Interviewer: The target is the toxin RelG from Actinomycetes, and the binder is a nanobody, numbered straight along its chain. The structures and binding effects discussed here all come from calculation, not from experiment.
Target sequence: MTSNEPYQVRFQSAARRAISQRLPESVAAAVLEFCAGTLAANPYRVGRCLFGPLTGCHGARRGTYRIIYRIEENTHTVHVLDVDHRADIYRSS
Starting nanobody, the first parent: QVQLVESGGGLVQAGGSLRLSCAASGFTLSNAVTHWYRQAPGKEREWVAAIGSSGSYIHYADSVKGRFTISRDNAKNTVYLQMNSLKPEDTAVYYCNVDIFSIRYLIENYWGQGTQVTVSS

Backbone model:
């Protein structure tokens, strides 16, 4: 495994549910593209360490969505924990 | 049915150039991240380069930066690897590999059959 090889990406249950069920199709597609591409390539660059209750995780903001993830170096894997989309919060506006 | 067909390999002298092609069918490259990998005899497969579905995300292994260029032609549904300044250590079978996005299966991965590149000194 080279130092710049893309990480493997796995989705935990909250993120899978967001992508498959909650998010609009266009947003879900954009999230998948980001995870498989830019996030997998350099998870330290595309997001920032989080603090408080999410200490140990990273967050990446891309337009209208935020991806919460954890980096496991032993297996060269990014674990996507959750995906938030602001439009899903205020649909009745 | 997903298929990936690599072509453009061959024998070339050190310092020379080759252009590899990966023709995709059964999906569109706009829904995938495409990688090139290579495997030399007796060695483990190594990652070489990647291009995102939009074409703006591009990433290279350190060993090929500045010498190889990955690109995509959406009209032909084909990804290319332009290999310049070839060295004997670039000798390998080169494989196209894609991560295809779908909401149902999230990310599915597929391999091509490979194309041989041989660089003589």
């Amino acid at each position: 495994m080279t130092s710049n090889e893309p990480y493997q990406v796995r989705f935990q249950s909250a993120a899978r549910r967001a992508i498959s069920q909650r998010l609009p199709e266009s947003v879900a597609a954009a999230v998948l593209e980001f995870c498989a591409g830019t996030l997998a390539a350099n998870p330290y660059r595309v997001g920032r360490c989080l603090f408080g209750p999410l200490t140990g995780c990273h967050g990446a903001r891309r337009g209208t969505y935020r991806i919460i993830y954890r980096i496991e170096e032993n297996t060269h894997t990014v674990h996507v924990l959750d995906v938030d989309h602001r439009a899903d919060i205020y649909r009745s506006s | 049915q997903v298929q990936l067909v690599e072509s453009g390999g061959g024998l070339v002298q050190a310092g020379g150039s080759l252009r590899l092609s990966c023709a995709a069918s059964g999906f569109t490259l706009s829904n995938a991240v495409t990688h090139w990998y290579r495997q030399a005899p007796g060695k483990e497969r190594e990652w070489v380069a990647a291009i995102g579905s939009s074409g703006s995300y591009i990433h290279y292994a350190d060993s090929v930066k500045g010498r190889f260029t990955i690109s995509r032609d959406n009209a032909k549904n084909t990804v290319y690897l332009q290999m310049n300044s070839l060295k004997p250590e670039d000798t390998a079978v080169y494989y196209c590999n894609v991560d295809i996005f779908s909401i149902r299966y999230l990310i599915e991965n597929y391999w091509g059959q490979g194309t041989q590149v041989t660089v003589s000194s």
The first mutant pairs Y57F in CDR2 with L106G in CDR3. How does it fare?

Designer: Predicted affinity stays about level, so the parent is kept. In the parent, the Tyr57 side chain hydrogen-bonds to the backbone of the target's Gly37 and packs against Gly37, Thr38 and Ala41. Phe57 has no hydroxyl, so that bond goes, though it still meets Gly37 and Ala41. Leu106 sits against the target's Phe11, Arg16, Ile19 and Leu32, while Gly106 has no side chain to fill that space. The contacts don't explain why losing so much costs so little.

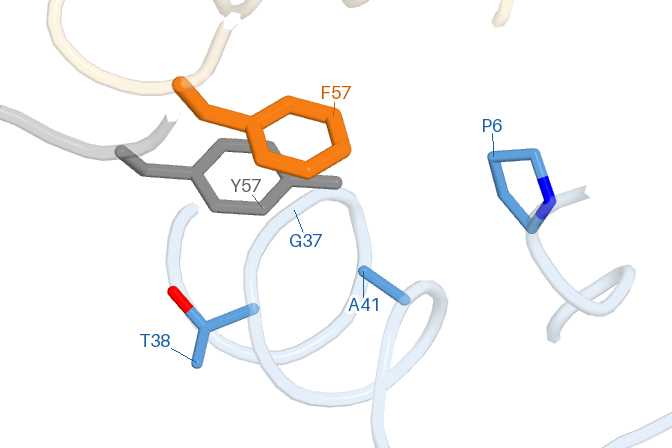
Close-up of Y57F, with the old side chain in gray, the new one in orange and the target's Pro6, Gly37, Thr38 and Ala41 in blue. In every panel, a dashed line is a polar contact in that particular model; the description keeps to bonds found in a majority of the models.

Interviewer: What about Y57S alone?

Designer: No real shift is expected, and the parent stays. Ser57 is much smaller than Tyr and only grazes the target's Thr38; the hydrogen bond and the packing on Gly37 and Ala41 are gone. A likely reading is that Tyr57 adds little to predicted binding in this parent.

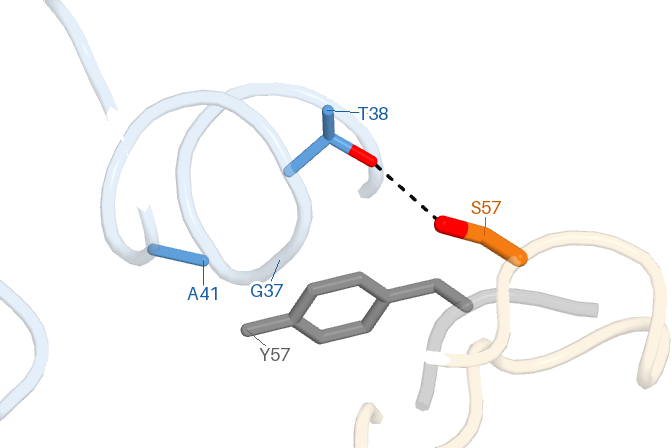
Close-up of Y57S beside the target's Gly37, Thr38 and Ala41.

Interviewer: Next come Y57L, F101L and I107P together, the last two in CDR3.

Designer: That mutant is expected to hurt badly, and it is dropped. In the parent, Phe101 lies on the target's Leu32, Glu33 and Ala36, and Ile107 on Phe11 and Ala36. With all three changes, the model finds no dependable way to place the nanobody. Losing the aromatic ring at 101 may contribute, but the three changes can't be separated.

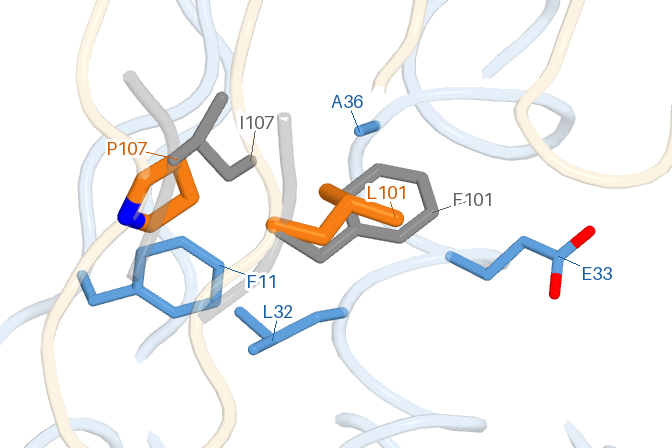
Close-up of F101L and I107P, with the target's Phe11, Leu32, Glu33 and Ala36.

Interviewer: And Y57N with I103Y?

Designer: Predicted affinity decreases sharply here too, so the parent is unchanged. Ile103, in CDR3, packs on the target's Ser20, Glu25 and Ala28. Tyr is bulkier and more polar, so it may not suit that spot. Again no reliable binding arrangement emerges, and Asn57 could share the blame.

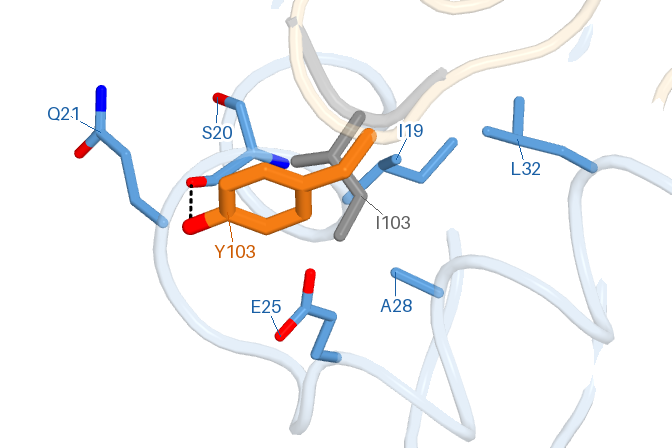
Close-up of I103Y, with the target's Ile19, Ser20, Gln21, Glu25, Ala28 and Leu32.

Interviewer: Then S30R in CDR1 with F101Y.

Designer: This pair is expected to help, and it becomes the new parent. Tyr101 keeps Phe101's packing on the target's Leu32, Glu33 and Ala36, and residue 30 has no steady target contact as Ser or Arg. The contacts therefore don't account for the gain. The hydroxyl added at 101 may matter, but Arg30 can't be ruled out.

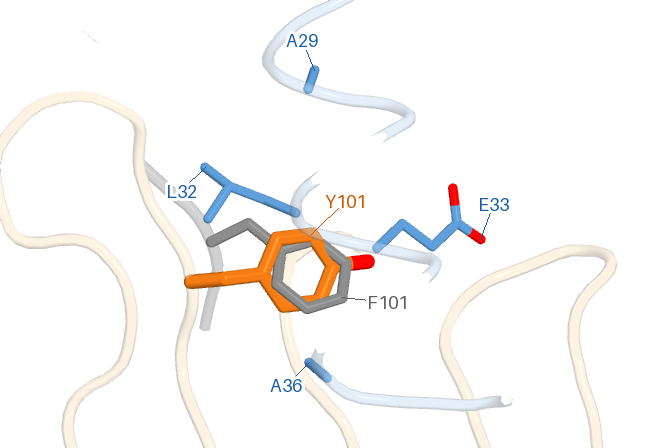
Close-up of F101Y, with the target's Ala29, Leu32, Glu33 and Ala36.

Interviewer: The next mutant has four changes: S53R and H59L in CDR2, and Y101I and L106W in CDR3.

Designer: It is expected to hurt severely, and the parent stands. Ser53 had a hydrogen bond to the target's Glu33, His59 lightly touched Ala41, and Tyr101 and Leu106 packed on the helices. None of this survives in a trustworthy model. Ile101, like Leu101 earlier, lacks an aromatic ring, which may be part of the problem, but no single change can be blamed.

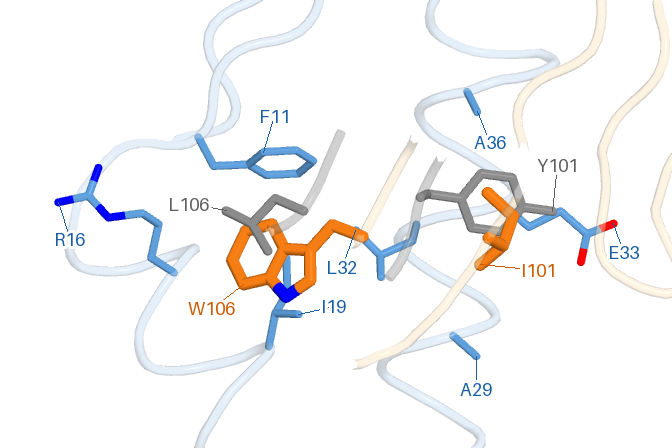
Close-up of Y101I and L106W, with the target's Phe11, Arg16, Ile19, Ala29, Leu32, Glu33 and Ala36.

Interviewer: Now V33P in CDR1, with S54E and S56T in CDR2.

Designer: Predicted affinity increases, and this trio becomes the parent. Pro33 still packs on the target's Ala36, as Val33 did. Ser54's faint touch on Glu33 disappears with Glu54, while Thr56, slightly larger than Ser, now reaches Gly37. Nearby, Ala50 and Tyr57 gain packing on the target's Pro6, and the His59 side chain bonds to the backbone of Asn4. Ser53 loses its bond to Glu33. The added contacts around Pro6 and Asn4 may outweigh that loss, though credit can't be divided among the changes.

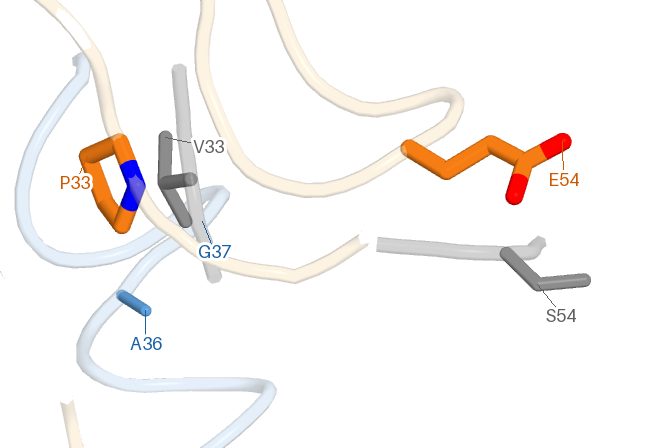
Close-up of V33P and S54E, with the target's Ala36 and Gly37.

Interviewer: Y57H, I103L and L106M?

Designer: A steep loss is predicted, so the parent is retained. Tyr57 now packs on the target's Pro6, Gly37 and Ala41, Ile103 on Ile19, Glu25 and Ala28, and Leu106 on Phe11, Arg16 and Ile19. The mutant has no believable docked position. His is smaller and more polar than Tyr, which may weaken the packing near Pro6, but the other two changes remain suspects.

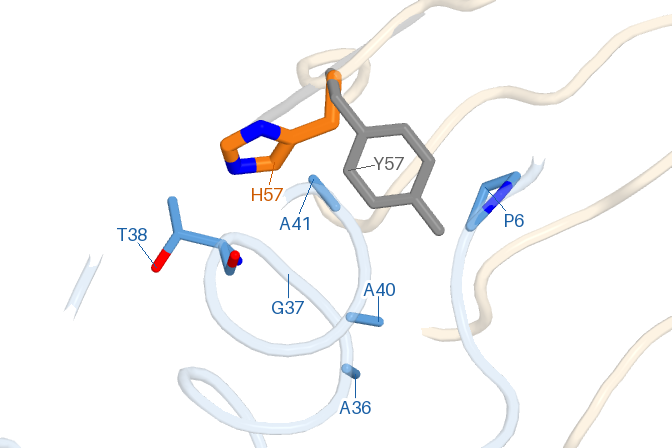
Y57H laid onto the earlier design's pose, with the target's Pro6, Ala36, Gly37, Thr38, Ala40 and Ala41.

Interviewer: A50P with T56N, both in CDR2?

Designer: Also expected to hurt strongly, and not carried forward. Ala50 packs on the target's Pro6 and Thr56 on Gly37, and with both replaced the model can't settle the complex. Asn56 is more polar than Thr and lacks its methyl group, which may cost contact with Gly37. Pro50 may be equally responsible.

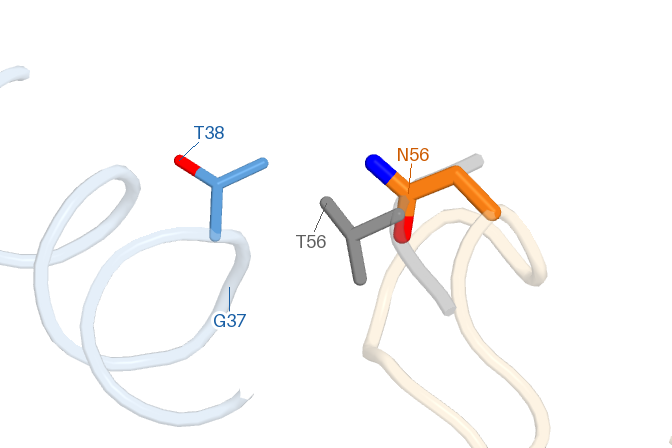
T56N laid onto the earlier design's pose, with the target's Gly37 and Thr38.

Interviewer: N31L in CDR1, with Y101F?

Designer: Predicted affinity falls a long way, and the parent remains. This time there is a pose to inspect. Residue 31 makes no steady contact before or after. Phe101 keeps Tyr101's packing on the target's Phe11, Leu32 and Ala36, trading Cys35 for Val9. Those contacts hardly explain so large a drop. Losing the hydroxyl at 101 is a possible cause, as is the greasier Leu31.

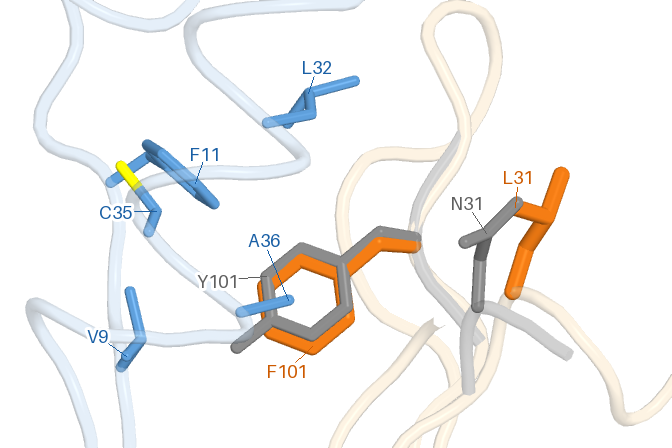
Close-up of N31L and Y101F, with the target's Val9, Phe11, Leu32, Cys35 and Ala36.

Interviewer: I107Y, on its own?

Designer: It is expected to help, and it becomes the parent. Ile107 packs only on the target's Phe11. Tyr107 packs on both Arg10 and Phe11 and hydrogen-bonds to Arg10, probably because it is larger and carries a polar hydroxyl. Ser53 also gains packing and a backbone-to-backbone bond with Ala36, although His35 loses Pro6.

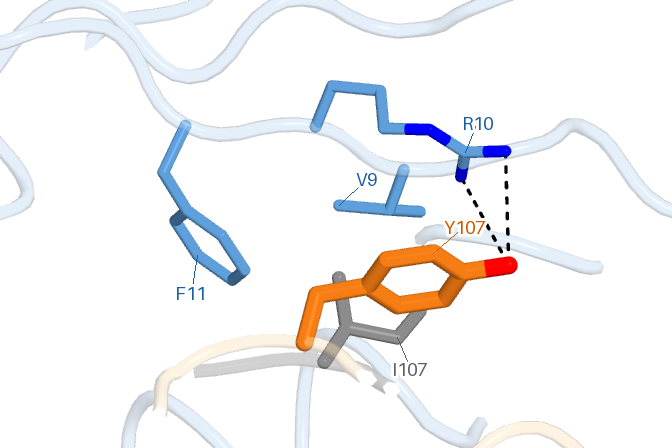
Close-up of I107Y, with the target's Val9, Arg10 and Phe11.

Interviewer: Then N31S, P33I, Y57F and I103L together.

Designer: Predicted affinity rises, and all four changes enter the new parent. Ile33 still packs on the target's Ala36, and Phe57 keeps Tyr57's contacts with Pro6, Gly37 and Ala41. Leu103 holds Glu25 and Ala28 and adds Leu32. Ser31 barely meets Ala36. Elsewhere, His35 regains Pro6, and the side chains of Ser53 and Tyr101 bond to the backbones of Ala36 and Val9, while Tyr107 loses its bond to Arg10. The extra nonpolar contact at 103 may help, but the group can't be untangled.

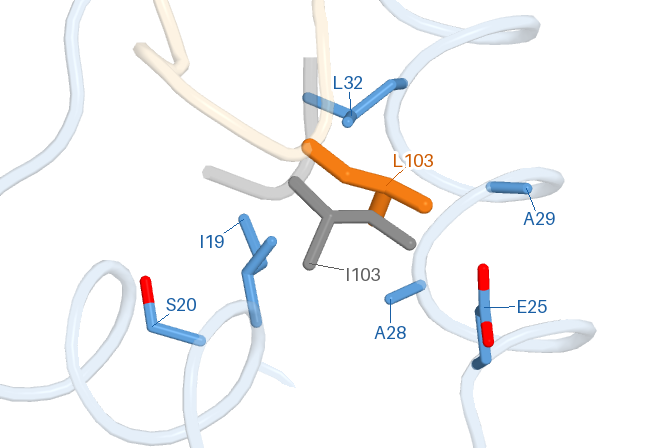
Close-up of I103L, with the target's Ile19, Ser20, Glu25, Ala28, Ala29 and Leu32.

Interviewer: L106R?

Designer: This one is expected to hurt, and the parent holds. Arg106 touches the same target residues as Leu106, namely Phe11, Arg16 and Ile19, but brings a positive charge close to Arg16. Repulsion between them is the likely reason. Tyr107 also loses its hydrogen bond and packing with the target's Gln8.

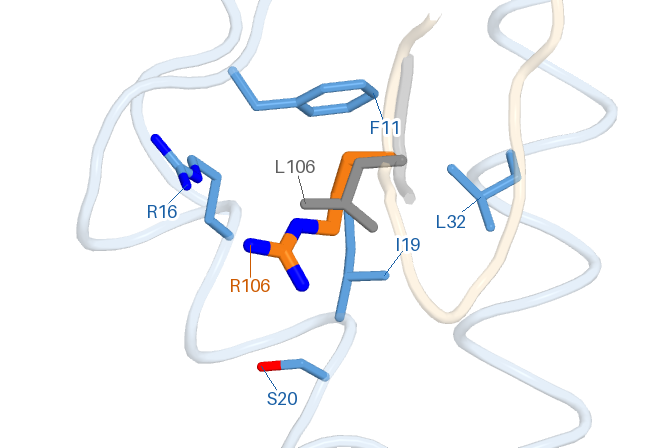
Close-up of L106R, with the target's Phe11, Arg16, Ile19, Ser20 and Leu32.

Interviewer: I33V, D99N, L103I and Y107L?

Designer: A large decrease is predicted, so none are kept. Val33 still packs on the target's Ala36, and Asp99 had only a faint touch on Gln8 to lose. Ile103 gives up Leu32. Leu107 packs on Val9 and Phe11 but loses Gln8 and Arg10, and Ser53 loses both its bonds to Ala36. Leu's inability to hydrogen-bond through its side chain probably counts against it at 107, though four changes came together.

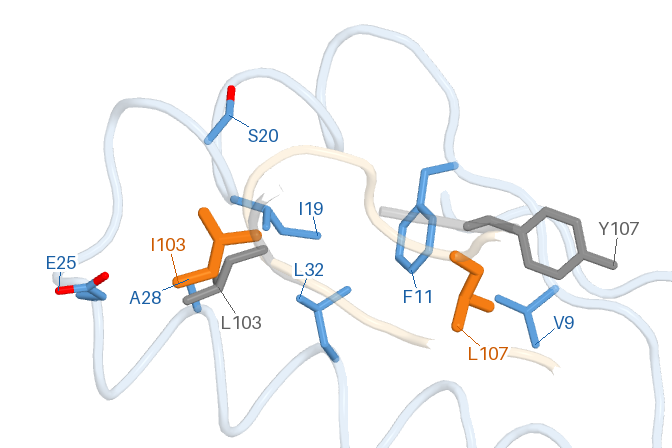
Close-up of L103I and Y107L, with the target's Val9, Phe11, Ile19, Ser20, Glu25, Ala28 and Leu32.

Interviewer: L103A with Y107Q?

Designer: Expected to hurt, though less drastically, and the parent stays. Ala103 only brushes the target's Ile19, Ser20 and Leu32, probably because it is too small to replace Leu. Gln107 bonds to Arg10 instead of Gln8 and packs only on Phe11. Either change could be behind the drop.

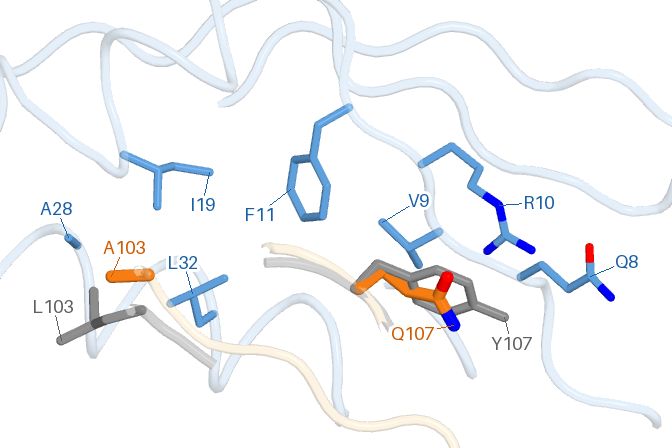
Close-up of L103A and Y107Q, with the target's Gln8, Val9, Arg10, Phe11, Ile19, Ala28 and Leu32.

Interviewer: S53I?

Designer: Predicted affinity is essentially unchanged, and the parent is kept. Ser53 has two hydrogen bonds with the target's Ala36, one through its backbone and one through its side chain. Ile53 loses both but packs on Glu33 as well as Ala36. Its larger nonpolar surface may roughly offset the lost bonds.

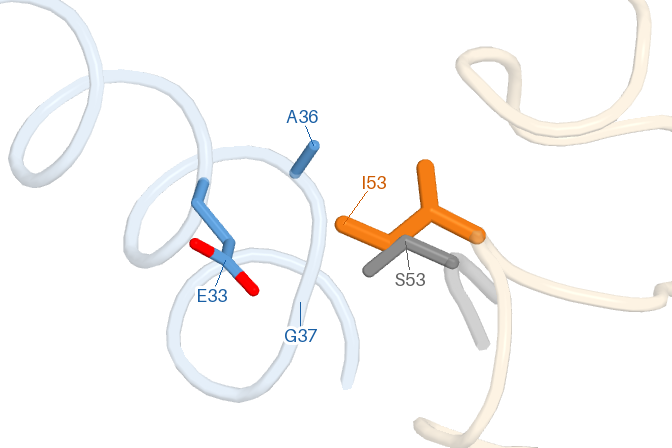
Close-up of S53I, with the target's Glu33, Ala36 and Gly37.

Interviewer: S31L, F57Y, S102T and Y107L?

Designer: That mutant is expected to hurt greatly and is discarded. Phe57's packing on the target's Pro6, Gly37 and Ala41 and Tyr107's bond to Gln8 can't be traced into any firm model. Leu107 again lacks a hydroxyl, a plausible contributor, but the other three changes muddy the picture.

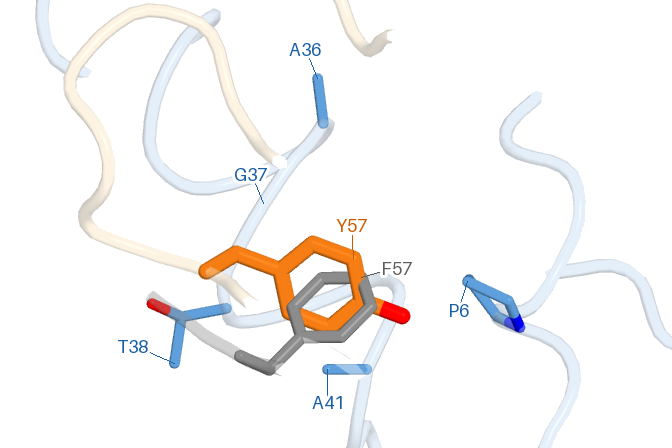
Close-up of F57Y, with the target's Pro6, Ala36, Gly37, Thr38 and Ala41.

Interviewer: And S31T?

Designer: Next to no effect is predicted, so the parent stands. Ser31 and Thr31 both merely skim the target's Ala36. The two are similar in size and polarity, which fits the flat result.

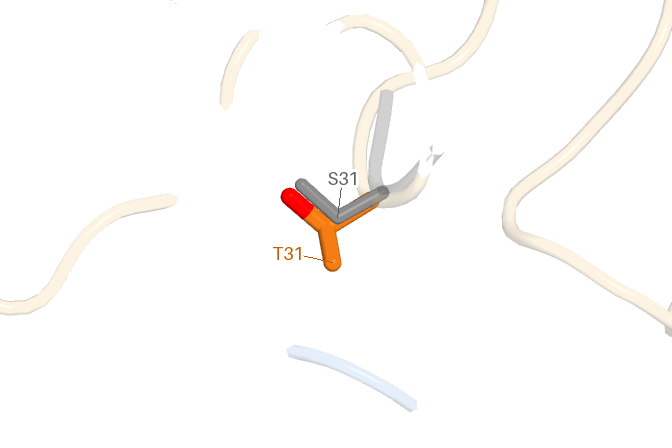
Close-up of S31T, where no target residue is close enough to be drawn.

Interviewer: So which design finishes as the best?

Designer: The parent that gained N31S, P33I, Y57F and I103L. Its predicted affinity is far above the starting nanobody's.
Final nanobody: QVQLVESGGGLVQAGGSLRLSCAASGFTLRSAITHWYRQAPGKEREWVAAIGSEGTFIHYADSVKGRFTISRDNAKNTVYLQMNSLKPEDTAVYYCNVDIYSLRYLYENYWGQGTQVTVSS

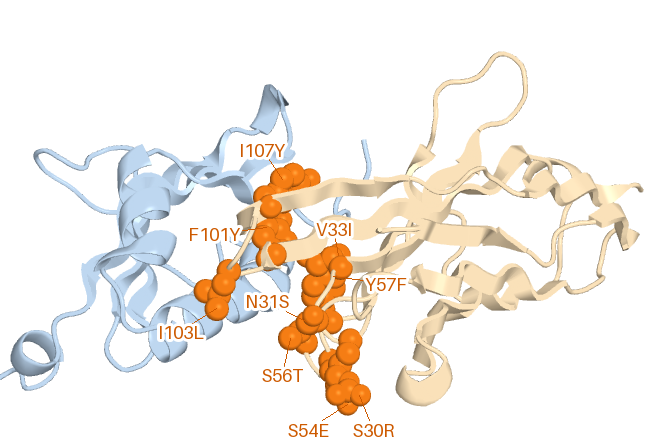
The whole final complex, with the target in pale blue, the binder in pale orange and the side chains that differ from the start as orange spheres.

Interviewer: What does this target want from a binder?

Designer: The predictions favor a CDR3 that is mostly nonpolar, with tyrosines at two positions. The clearest evidence is at 107, where Tyr beats Ile on its own, reaching Arg10 and Phe11 and later Gln8. Leu and Gln there appear only in losing groups. At 101, Tyr looks best: Phe served in the starting design, but Leu and Ile occur only in mutants that fail.

Position 103 favors a mid-sized nonpolar side chain, Leu or Ile, against the target's Glu25 and Ala28; Ala and Tyr both sit in losing groups. At 106, Leu suits Phe11, Arg16 and Ile19, and the thing to avoid is a positive charge beside Arg16. How much Leu106 itself contributes is unsure, since Gly was tolerated there early on, alongside Y57F.

Around the target's Pro6, Gly37 and Ala41, an aromatic residue at 57 is favored, though Ser was tolerated in the starting design. Small to mid-sized nonpolar residues at 33 all pack on Ala36, and 53 accepts Ser or Ile. Position 31 tolerates Ser or Thr, while Leu there appears only in losing groups. Ala50 and Thr56 are best left alone, with the caveat that they were only replaced together.